Picture the surface we want to grip: a cluster of helices where acidic side chains crowd around a few greasy ones. On the target, Glu15, Glu16, Glu23, Glu29 and Asp48 all carry negative charge, Lys11 and Lys55 carry positive charge, and Phe22 offers an aromatic face among them. A binder has to satisfy the charges without wasting the grease. The target is MmeI, a type IIL restriction-modification enzyme from Acinetobacter, shown here as what may be a single domain. The binder is a nanobody, numbered straight along its chain.

Everything that follows was computed, never measured: both the structures and the effects on binding come from modelling, and no experiment stands behind them.

Target sequence: MFFQHTSALTKSELEELSNLAFEILSIRENDSSKSLADLYSKATMPNDLRNAHIKLDKYVDSIYQKKSQKQINSDECRLSILSFLYNKMSIEG
Starting nanobody: QVQLQESGGGLVQAGGSLRLSCAASGNSRYLNALGWYRQAPGKEREFVAAISRKQNTLYADSVKGRFTISRDNAKNTVYLQMNSLKPEDTAVYYCASPSRDYWGQGTQVTVSS

A model of the two together, with the target as the first chain:
């Protein structure tokens, strides 16, 4: 299921989200010895993967803060981010 | 720690081609992906392209179809083949990690009309 794409995000914000997602995906695919469950387990998550997620989370928080200051609807912003990241990071079954 | 060294910049006429190289060394854990960014005078740095160790690529819309990023894992070297160059491609091109914790010194690309 895809969320509706909105214009709540700027071109530069979408590009930065793409970069941060690309880093995460690159780390996940590079370690063929670990399952996805192992990569995201608290006990076995690699430090570089954890750090890449922290960077993405901080950037997402900064988008939310900027949009709140401009009185852009927070639900619209959240849905735009989730829809975009879902498209970039969906896992093929 | 990671070190990145760019080369291959220069002056070229519009419509021409250049190939940039980025030699990377250091902790291979931080070299899972490398990319190119550029900065024109008076503008913010902008993303150009990135490539993972597994050869997956990401391109900015402004360069799709004209630029090709590639990677030789044995040499730890990333390349940017730039074709159909335009004056607006004029910038300093930086090799960097996607997290931008590590940057090279930059190489100047100047495209004359």
């Amino acid at each position: 299921m895809f969320f509706q794409h909105t214009s709540a995000l700027t071109k530069s914000e979408l590009e930065e989200l793409s970069n941060l997602a690309f880093e995460i995906l690159s780390i996940r695919e590079n370690d063929s010895s670990k399952s996805l469950a192992d990569l995201y387990s608290k006990a076995t998550m690699p430090n570089d993967l954890r750090n890449a997620h922290i960077k993405l989370d901080k950037y997402v928080d900064s988008i939310y803060q900027k949009k709140s200051q401009k009185q852009i609807n927070s639900d619209e912003c959240r849905l735009s981010i989730l829809s975009f990241l879902y498209n970039k990071m969906s896992i093929e079954g | 720690q990671v070190q990145l060294q760019e080369s291959g910049g220069g002056l070229v006429q519009a419509g021409g081609s250049l190939r940039l190289s980025c030699a990377a060394s250091g902790n291979s854990r931080y070299l899972n992906a490398l990319g190119w960014y550029r900065q024109a005078p008076g503008k913010e740095r902008e993303f150009v392209a990135a490539i993972s160790r597994k050869q997956n690529t990401l391109y900015a819309d402004s360069v799709k179809g004209r630029f090709t990023i590639s990677r030789d894992n044995a040499k730890n070297t990333v390349y940017l083949q730039m074709n159909s160059l335009k004056p607006e491609d004029t910038a300093v091109y930086y090799c960097a990690s996607p997290s931008r914790d590590y940057w090279g010194q930059g190489t100047q690309v100047t495209v004359s009309s």

At the outset, the nanobody's first two binding loops (CDR1 and CDR2) lay near Phe22 and Glu29, while its third (CDR3) reached toward Glu16, Glu23 and Lys55. Each step below was tried on the running best.

### Step 1: Arg29Tyr/Ser99Trp

This pair, one mutation in CDR1 and one in CDR3, left computed binding about level, and the starting design remained the running best. Arg29 had formed a salt bridge with the target's Asp48; Tyr29 kept a hydrogen bond there and also lay against Asn30. Ser99 had hydrogen-bonded to the target's Lys55, whereas Trp99 rested on Glu23 instead. Elsewhere, the binder's Arg100 picked up a salt bridge with Asp48, but Asp101 lost its own with Lys55. Gains and losses probably offset one another, though the pair can't be separated.

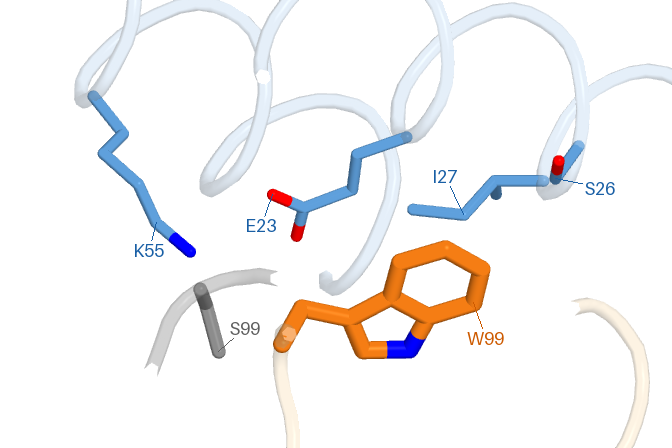
Arg29Tyr/Ser99Trp, showing position 99 with the old side chain gray, the new one orange, and target residues Glu23, Ser26, Ile27 and Lys55 blue. Here and below, any dashes link polar atoms that lie close in one sampled model; a bond that most other predictions lack is treated as absent in the text.

### Step 2: Ala33Ser/Asn56Met

The calculation favored this pair, which became the running best. In CDR1, Ala33 had only touched the target's Phe22; Ser33 kept that contact and added a hydrogen bond to Glu23. In CDR2, Asn56 had hydrogen-bonded to Glu29, and Met56 gave that up to lie against Phe22, Leu25 and Ser26. A likely reading is that a small polar group suited the acid while a greasy chain suited the greasy patch. Since the two arrived together, neither can claim the gain.

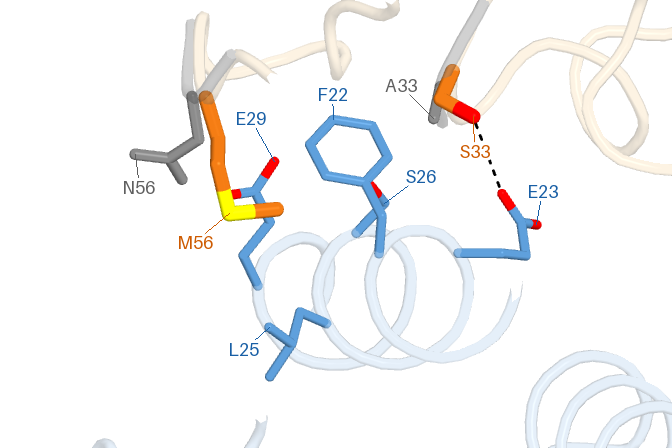
Ala33Ser/Asn56Met beside target residues Phe22, Glu23, Leu25, Ser26 and Glu29.

### Step 3: Asn32Tyr

Computed binding went up again, and Tyr32 was carried forward. Asn32, in CDR1, had made a hydrogen bond to the target's Asn30. Tyr32 spread across Ser26, Ile27, Asn30 and Asp48, with a hydrogen bond to Asp48. An aromatic ring with a polar hydroxyl plausibly suits a patch that mixes a greasy isoleucine with polar and acidic neighbors. The backbone hydrogen bond from the binder's Ser99 to Lys55 disappeared, evidently without cancelling the benefit.

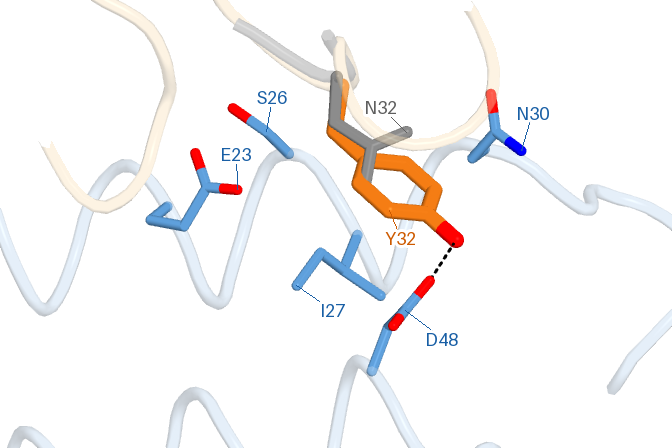
Asn32Tyr with target residues Glu23, Ser26, Ile27, Asn30 and Asp48.

### Step 4: Ile51Trp

The modelled interface deteriorated sharply, so Ile51 stayed. This CDR2 residue only grazed the target's Phe22, and Trp51 did no more than that. Around it, Tyr32 lost its contacts with Asp48, and Ser33 lost its hydrogen bond to Glu23. The large indole may have been hard to accommodate and disturbed its neighbors, but the contacts alone don't account for so large a drop.

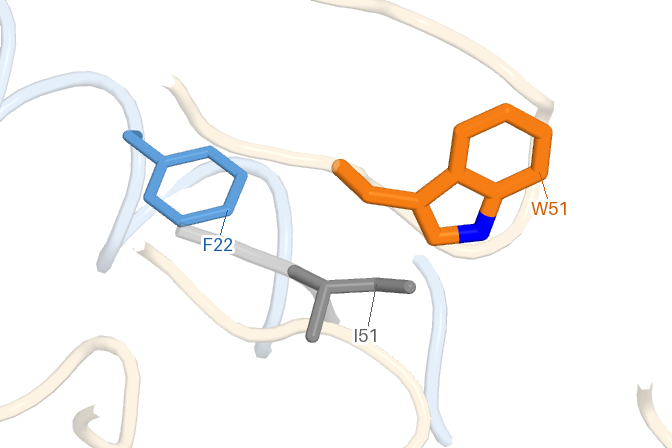
Ile51Trp near the target's Phe22.

### Step 5: Pro98Ile

Here the prediction was essentially unchanged, and Pro98 was retained. That CDR3 proline lay against the target's Glu23; Ile98 covered Glu23 and reached Phe22 too. Meanwhile Tyr32 let go of Asp48, and the binder's Arg29 formed a salt bridge with that same acid. Extra greasy contact with Phe22 seems to have been balanced by the rearrangement in CDR1.

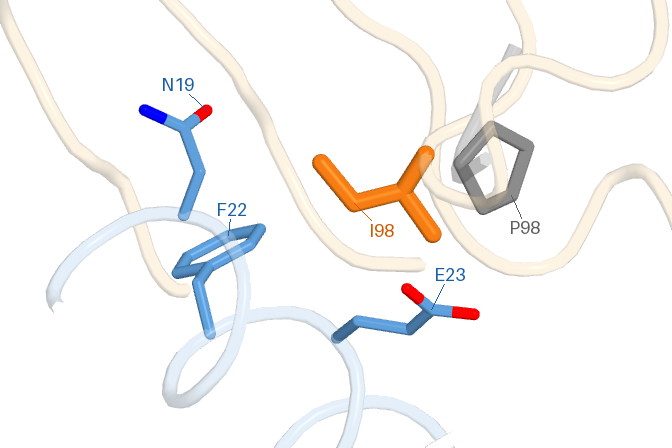
Pro98Ile alongside target residues Asn19, Phe22 and Glu23.

### Step 6: Met56Arg

Swapping grease for charge made little difference to computed binding, and Met56 held its place. It had been lying against the target's Phe22, Leu25 and Ser26. Arg56 still covered Phe22 and Leu25, and it added a salt bridge with Glu29. The new charge pair presumably made up for what the methionine had offered, without surpassing it.

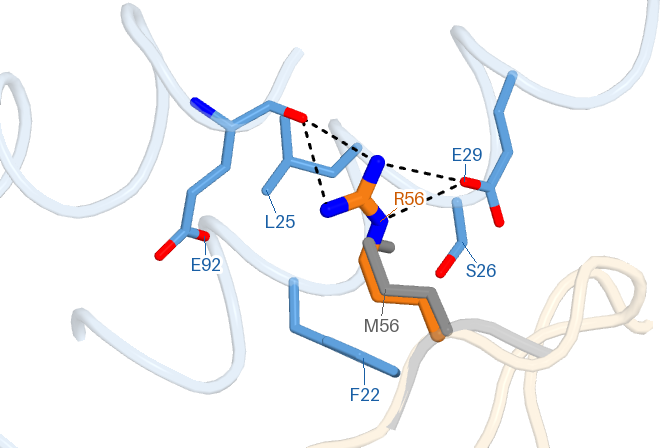
Met56Arg with target residues Phe22, Leu25, Ser26 and Glu29.

### Step 7: Ser52Gly

This mutation was predicted to bind worse and was dropped. Ser52, in CDR2, touched the target's Ser26 and hydrogen-bonded to Glu29. Gly52 has no side chain to do either job, and only brushed Phe22 and Ser26. Loss of that polar contact is the simplest explanation.

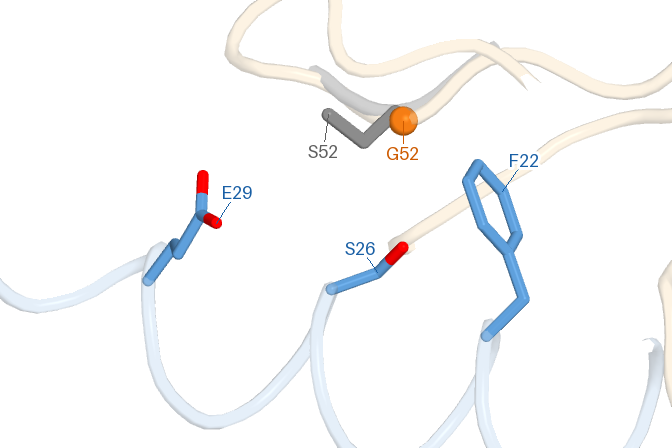
Ser52Gly beside target residues Phe22, Ser26 and Glu29.

### Step 8: Ser99Asn

Computed binding held steady, and Ser99 was kept. In the running best this CDR3 residue made only a marginal contact with the target's Lys55, and Asn99 did the same. One small polar group had replaced another at a spot with little contact to lose.

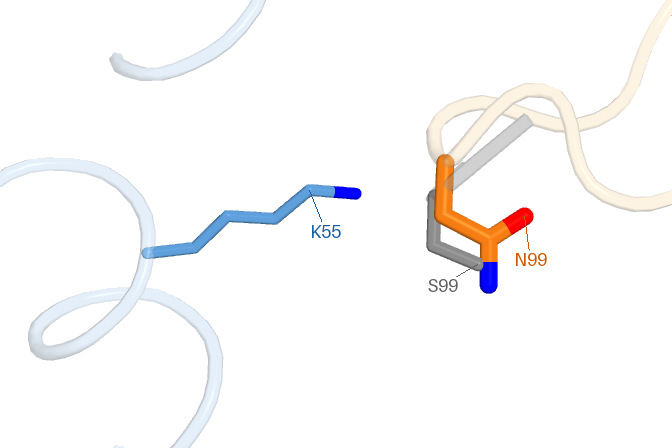
Ser99Asn near the target's Lys55.

### Step 9: Asp101Asn

Removing this negative charge from CDR3 had no appreciable predicted effect, and the running best was unchanged. Asp101 had paired with the target's Lys55 in the starting design, but by now it made no lasting contact with the target. Neither did Asn101. With no salt bridge in place, there was probably little for the lost charge to cost.

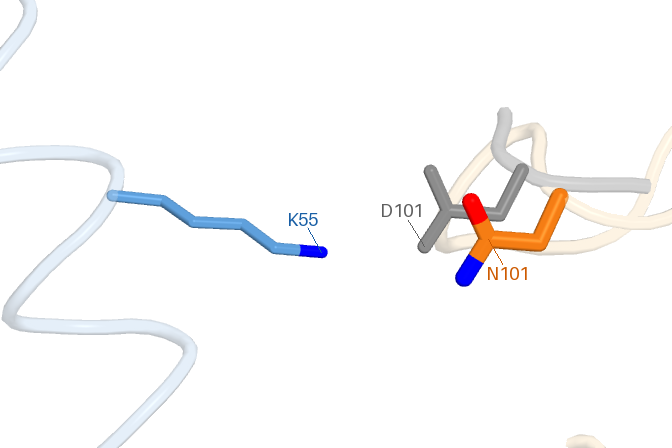
Asp101Asn, with the target's Lys55 shown for reference.

### Step 10: Ser52Asn

The calculation put this mutation level with Ser52, which therefore stayed. Asn52 exchanged the hydrogen bond to the target's Glu29 for one to Ser26, and also lay against Phe22. Tyr32 moved its contacts from Asp48 to Glu23. One polar partner appears to have stood in for another, which suggests that position 52 can tolerate a somewhat larger neutral polar group.

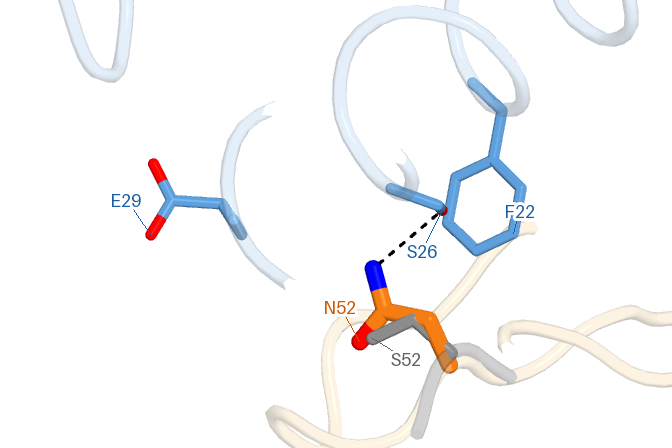
Ser52Asn with target residues Phe22, Ser26 and Glu29.

### Step 11: Ser52Thr

Adding a single methyl group was disfavored by the calculation, and Ser52 remained. Yet Thr52 kept the hydrogen bond to the target's Glu29 and touched Phe22, Ser26 and Glu29. Tyr32 did lose Asp48, but the same shift had accompanied the neutral asparagine result. The listed contacts don't explain this decline.

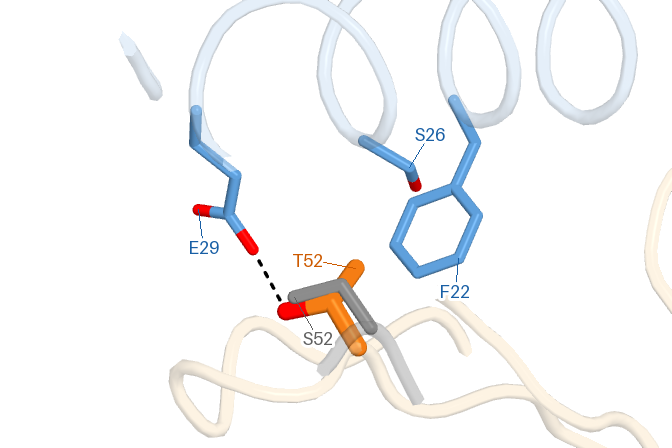
Ser52Thr beside target residues Phe22, Ser26 and Glu29.

### Step 12: Ser52Glu

Computed binding went down steeply, and the mutation was rejected. Ser52 had hydrogen-bonded to the target's Glu29. For Glu52, the modelling gave no arrangement reliable enough to read contacts from. A second negative charge placed close to Glu29 would be expected to repel it, which is a reasonable inference here.

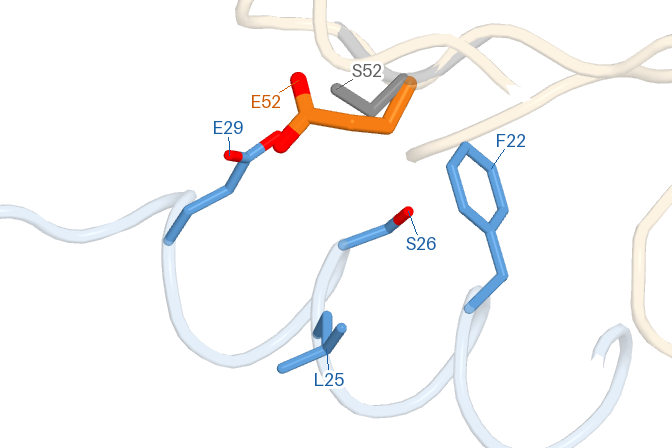
Ser52Glu laid onto the earlier design's pose, with target residues Phe22, Leu25, Ser26 and Glu29.

### Step 13: Ser33Arg

The predicted result was a draw, so Ser33 stayed in the running best. Ser33 touched the target's Phe22 and hydrogen-bonded to Glu23. Arg33 kept contact with Phe22, upgraded the Glu23 link to a salt bridge and hydrogen-bonded to Asn19. In exchange, Tyr32 left Asp48 for Glu23, and Pro98 lost its contact with Glu23. Positive charge suited the acid, but the neighbors' losses may have offset it.

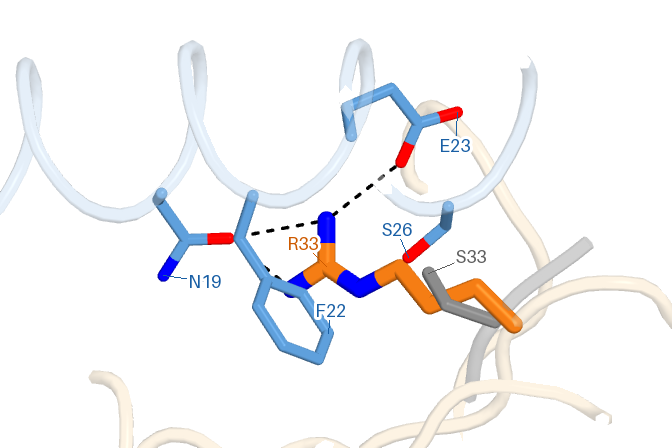
Ser33Arg with target residues Asn19, Phe22, Glu23 and Ser26.

### Step 14: Arg100Asn

Surprisingly, perhaps, this mutation scarcely moved computed binding; Arg100 was retained. The CDR3 arginine made a salt bridge with the target's Glu16, and Asn100 found no lasting partner. Ser99, though, gained contacts with Glu23 and a backbone hydrogen bond to Lys55. Those new polar contacts may have compensated for the missing charge pair.

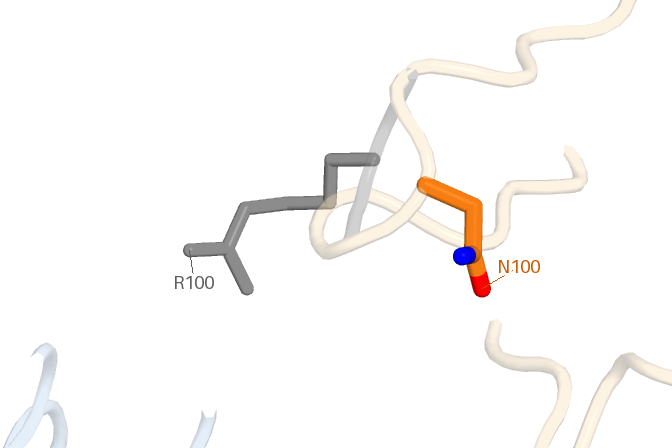
Arg100Asn, with the earlier binder laid onto the new pose and no target residue close enough to be drawn.

### Step 15: Ser33Asn

Again the calculation saw no meaningful difference, and Ser33 was kept. Asn33 preserved the contact with the target's Phe22 and the hydrogen bond to Glu23, then added a hydrogen bond to Ser26. As with arginine, Tyr32 shifted from Asp48 to Glu23 and Pro98 lost its hold there. Several polar side chains seem able to serve this position about equally.

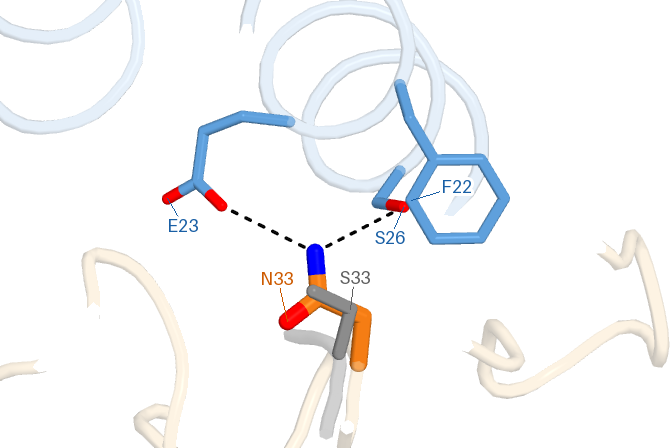
Ser33Asn beside target residues Phe22, Glu23 and Ser26.

### Step 16: Pro98Gly

The modelled interface improved, and Gly98 entered the running best. Pro98 had lain against the target's Glu23, which Gly98 hardly met. Elsewhere, the backbones of Lys54 and Ser99 gained hydrogen bonds to Glu29 and Lys55, and the binder's Leu58 reached Asn19. The smaller residue may have let its surroundings settle better, but similar backbone bonds had appeared in variants that brought no gain, so this remains tentative.

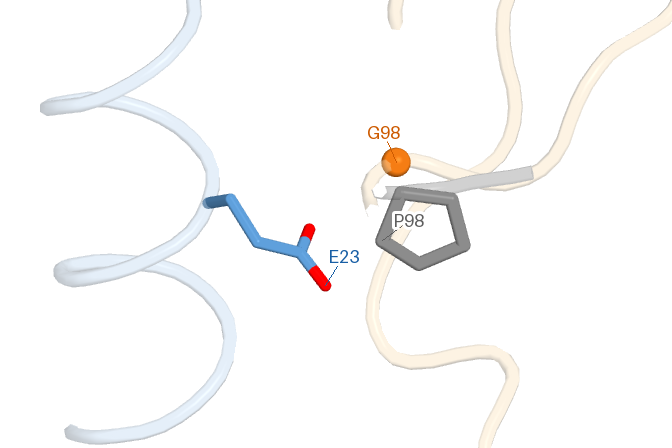
Pro98Gly near the target's Glu23.

### Step 17: Thr57Met

Predicted binding stayed where it was, and so did Thr57. This CDR2 residue had slight contact with the target's Phe22, and the longer, greasier Met57 had no more. Greasy character probably brings little when the side chain doesn't settle against the surface.

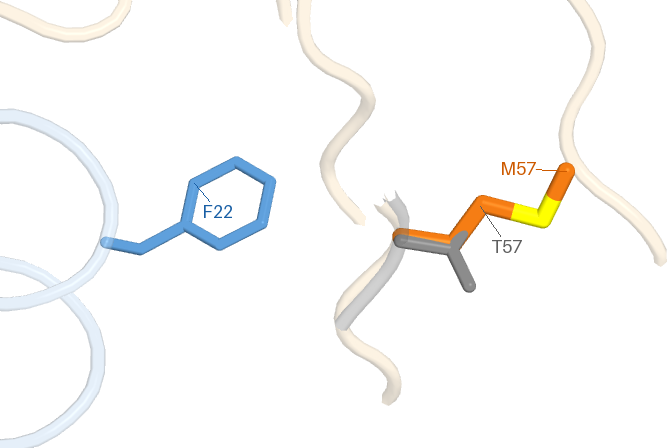
Thr57Met near the target's Phe22.

### Step 18: Ser99Asn

The same mutation as before, now tried alongside Gly98, was once more neutral by the calculation, and Ser99 stayed. Both residues used their backbone to hydrogen-bond to the target's Lys55. That bond doesn't depend on the side chain, which fits the flat result. The backbone hydrogen bond from Lys54 to Glu29 was lost, with no clear penalty.

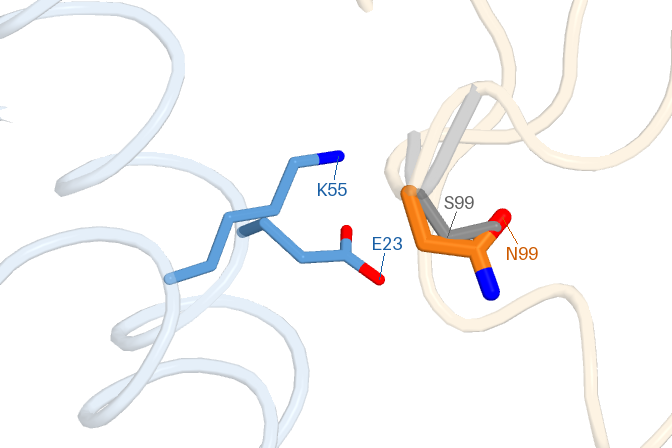
Ser99Asn, in the Gly98 background, with target residues Glu23 and Lys55.

### Step 19: Met56Asn

Restoring the original asparagine changed computed binding very little, and Met56 was kept. Met56 lay against the target's Phe22 and Leu25; Asn56 recovered the hydrogen bond to Glu29 instead. Greasy and polar contacts looked interchangeable here. That casts doubt on how much Met56 had contributed to the earlier paired gain, although the background had since changed.

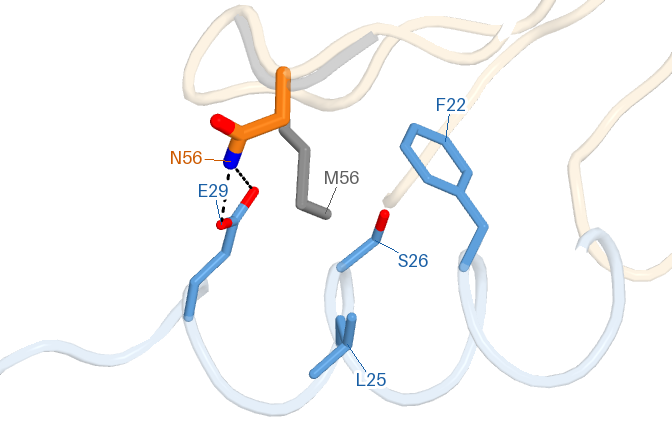
Met56Asn with target residues Phe22, Leu25, Ser26 and Glu29.

### What this target wants

The overall best was therefore the design carrying Asn32Tyr, Ala33Ser, Asn56Met and Pro98Gly, predicted to bind far better than the start.

Final nanobody: QVQLQESGGGLVQAGGSLRLSCAASGNSRYLYSLGWYRQAPGKEREFVAAISRKQMTLYADSVKGRFTISRDNAKNTVYLQMNSLKPEDTAVYYCASGSRDYWGQGTQVTVSS

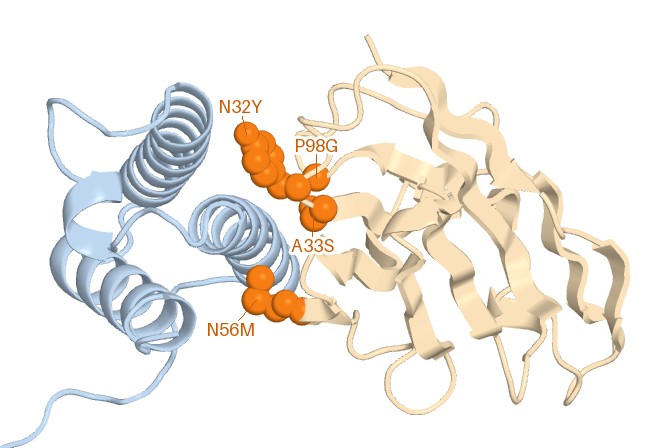
The whole final complex, with the target pale blue, the binder pale orange, and the side chains changed from the start shown as orange spheres.

The predictions favor a CDR1 that meets the target's acids with polar groups. At position 32, a tyrosine that can cover Ser26, Ile27 and Asn30 while bonding to Asp48 had the clearest individual support. At 33, serine, asparagine and arginine performed alike, all reaching Phe22 and Glu23; the advantage of serine over alanine was never isolated.

In CDR2, position 52 calls for a small, neutral polar side chain facing Ser26 and Glu29. Serine and asparagine held up, while glycine, threonine and especially glutamate are best avoided. Position 56 is forgiving: methionine, arginine and asparagine each found a workable partner among Phe22, Leu25 and Glu29. At 51, a bulky tryptophan should be avoided.

In CDR3, glycine at 98 was preferred to proline, and isoleucine offered no gain. Serine at 99 can meet Lys55 through its backbone, so its side chain matters less. Arg100 pairs sensibly with Glu16, yet its replacement cost little, so that charge pair looks helpful at most. The broader lesson is to match the acids with polar or positive groups, cover the greasy patch where a side chain truly reaches it, and keep added negative charge away from Glu29.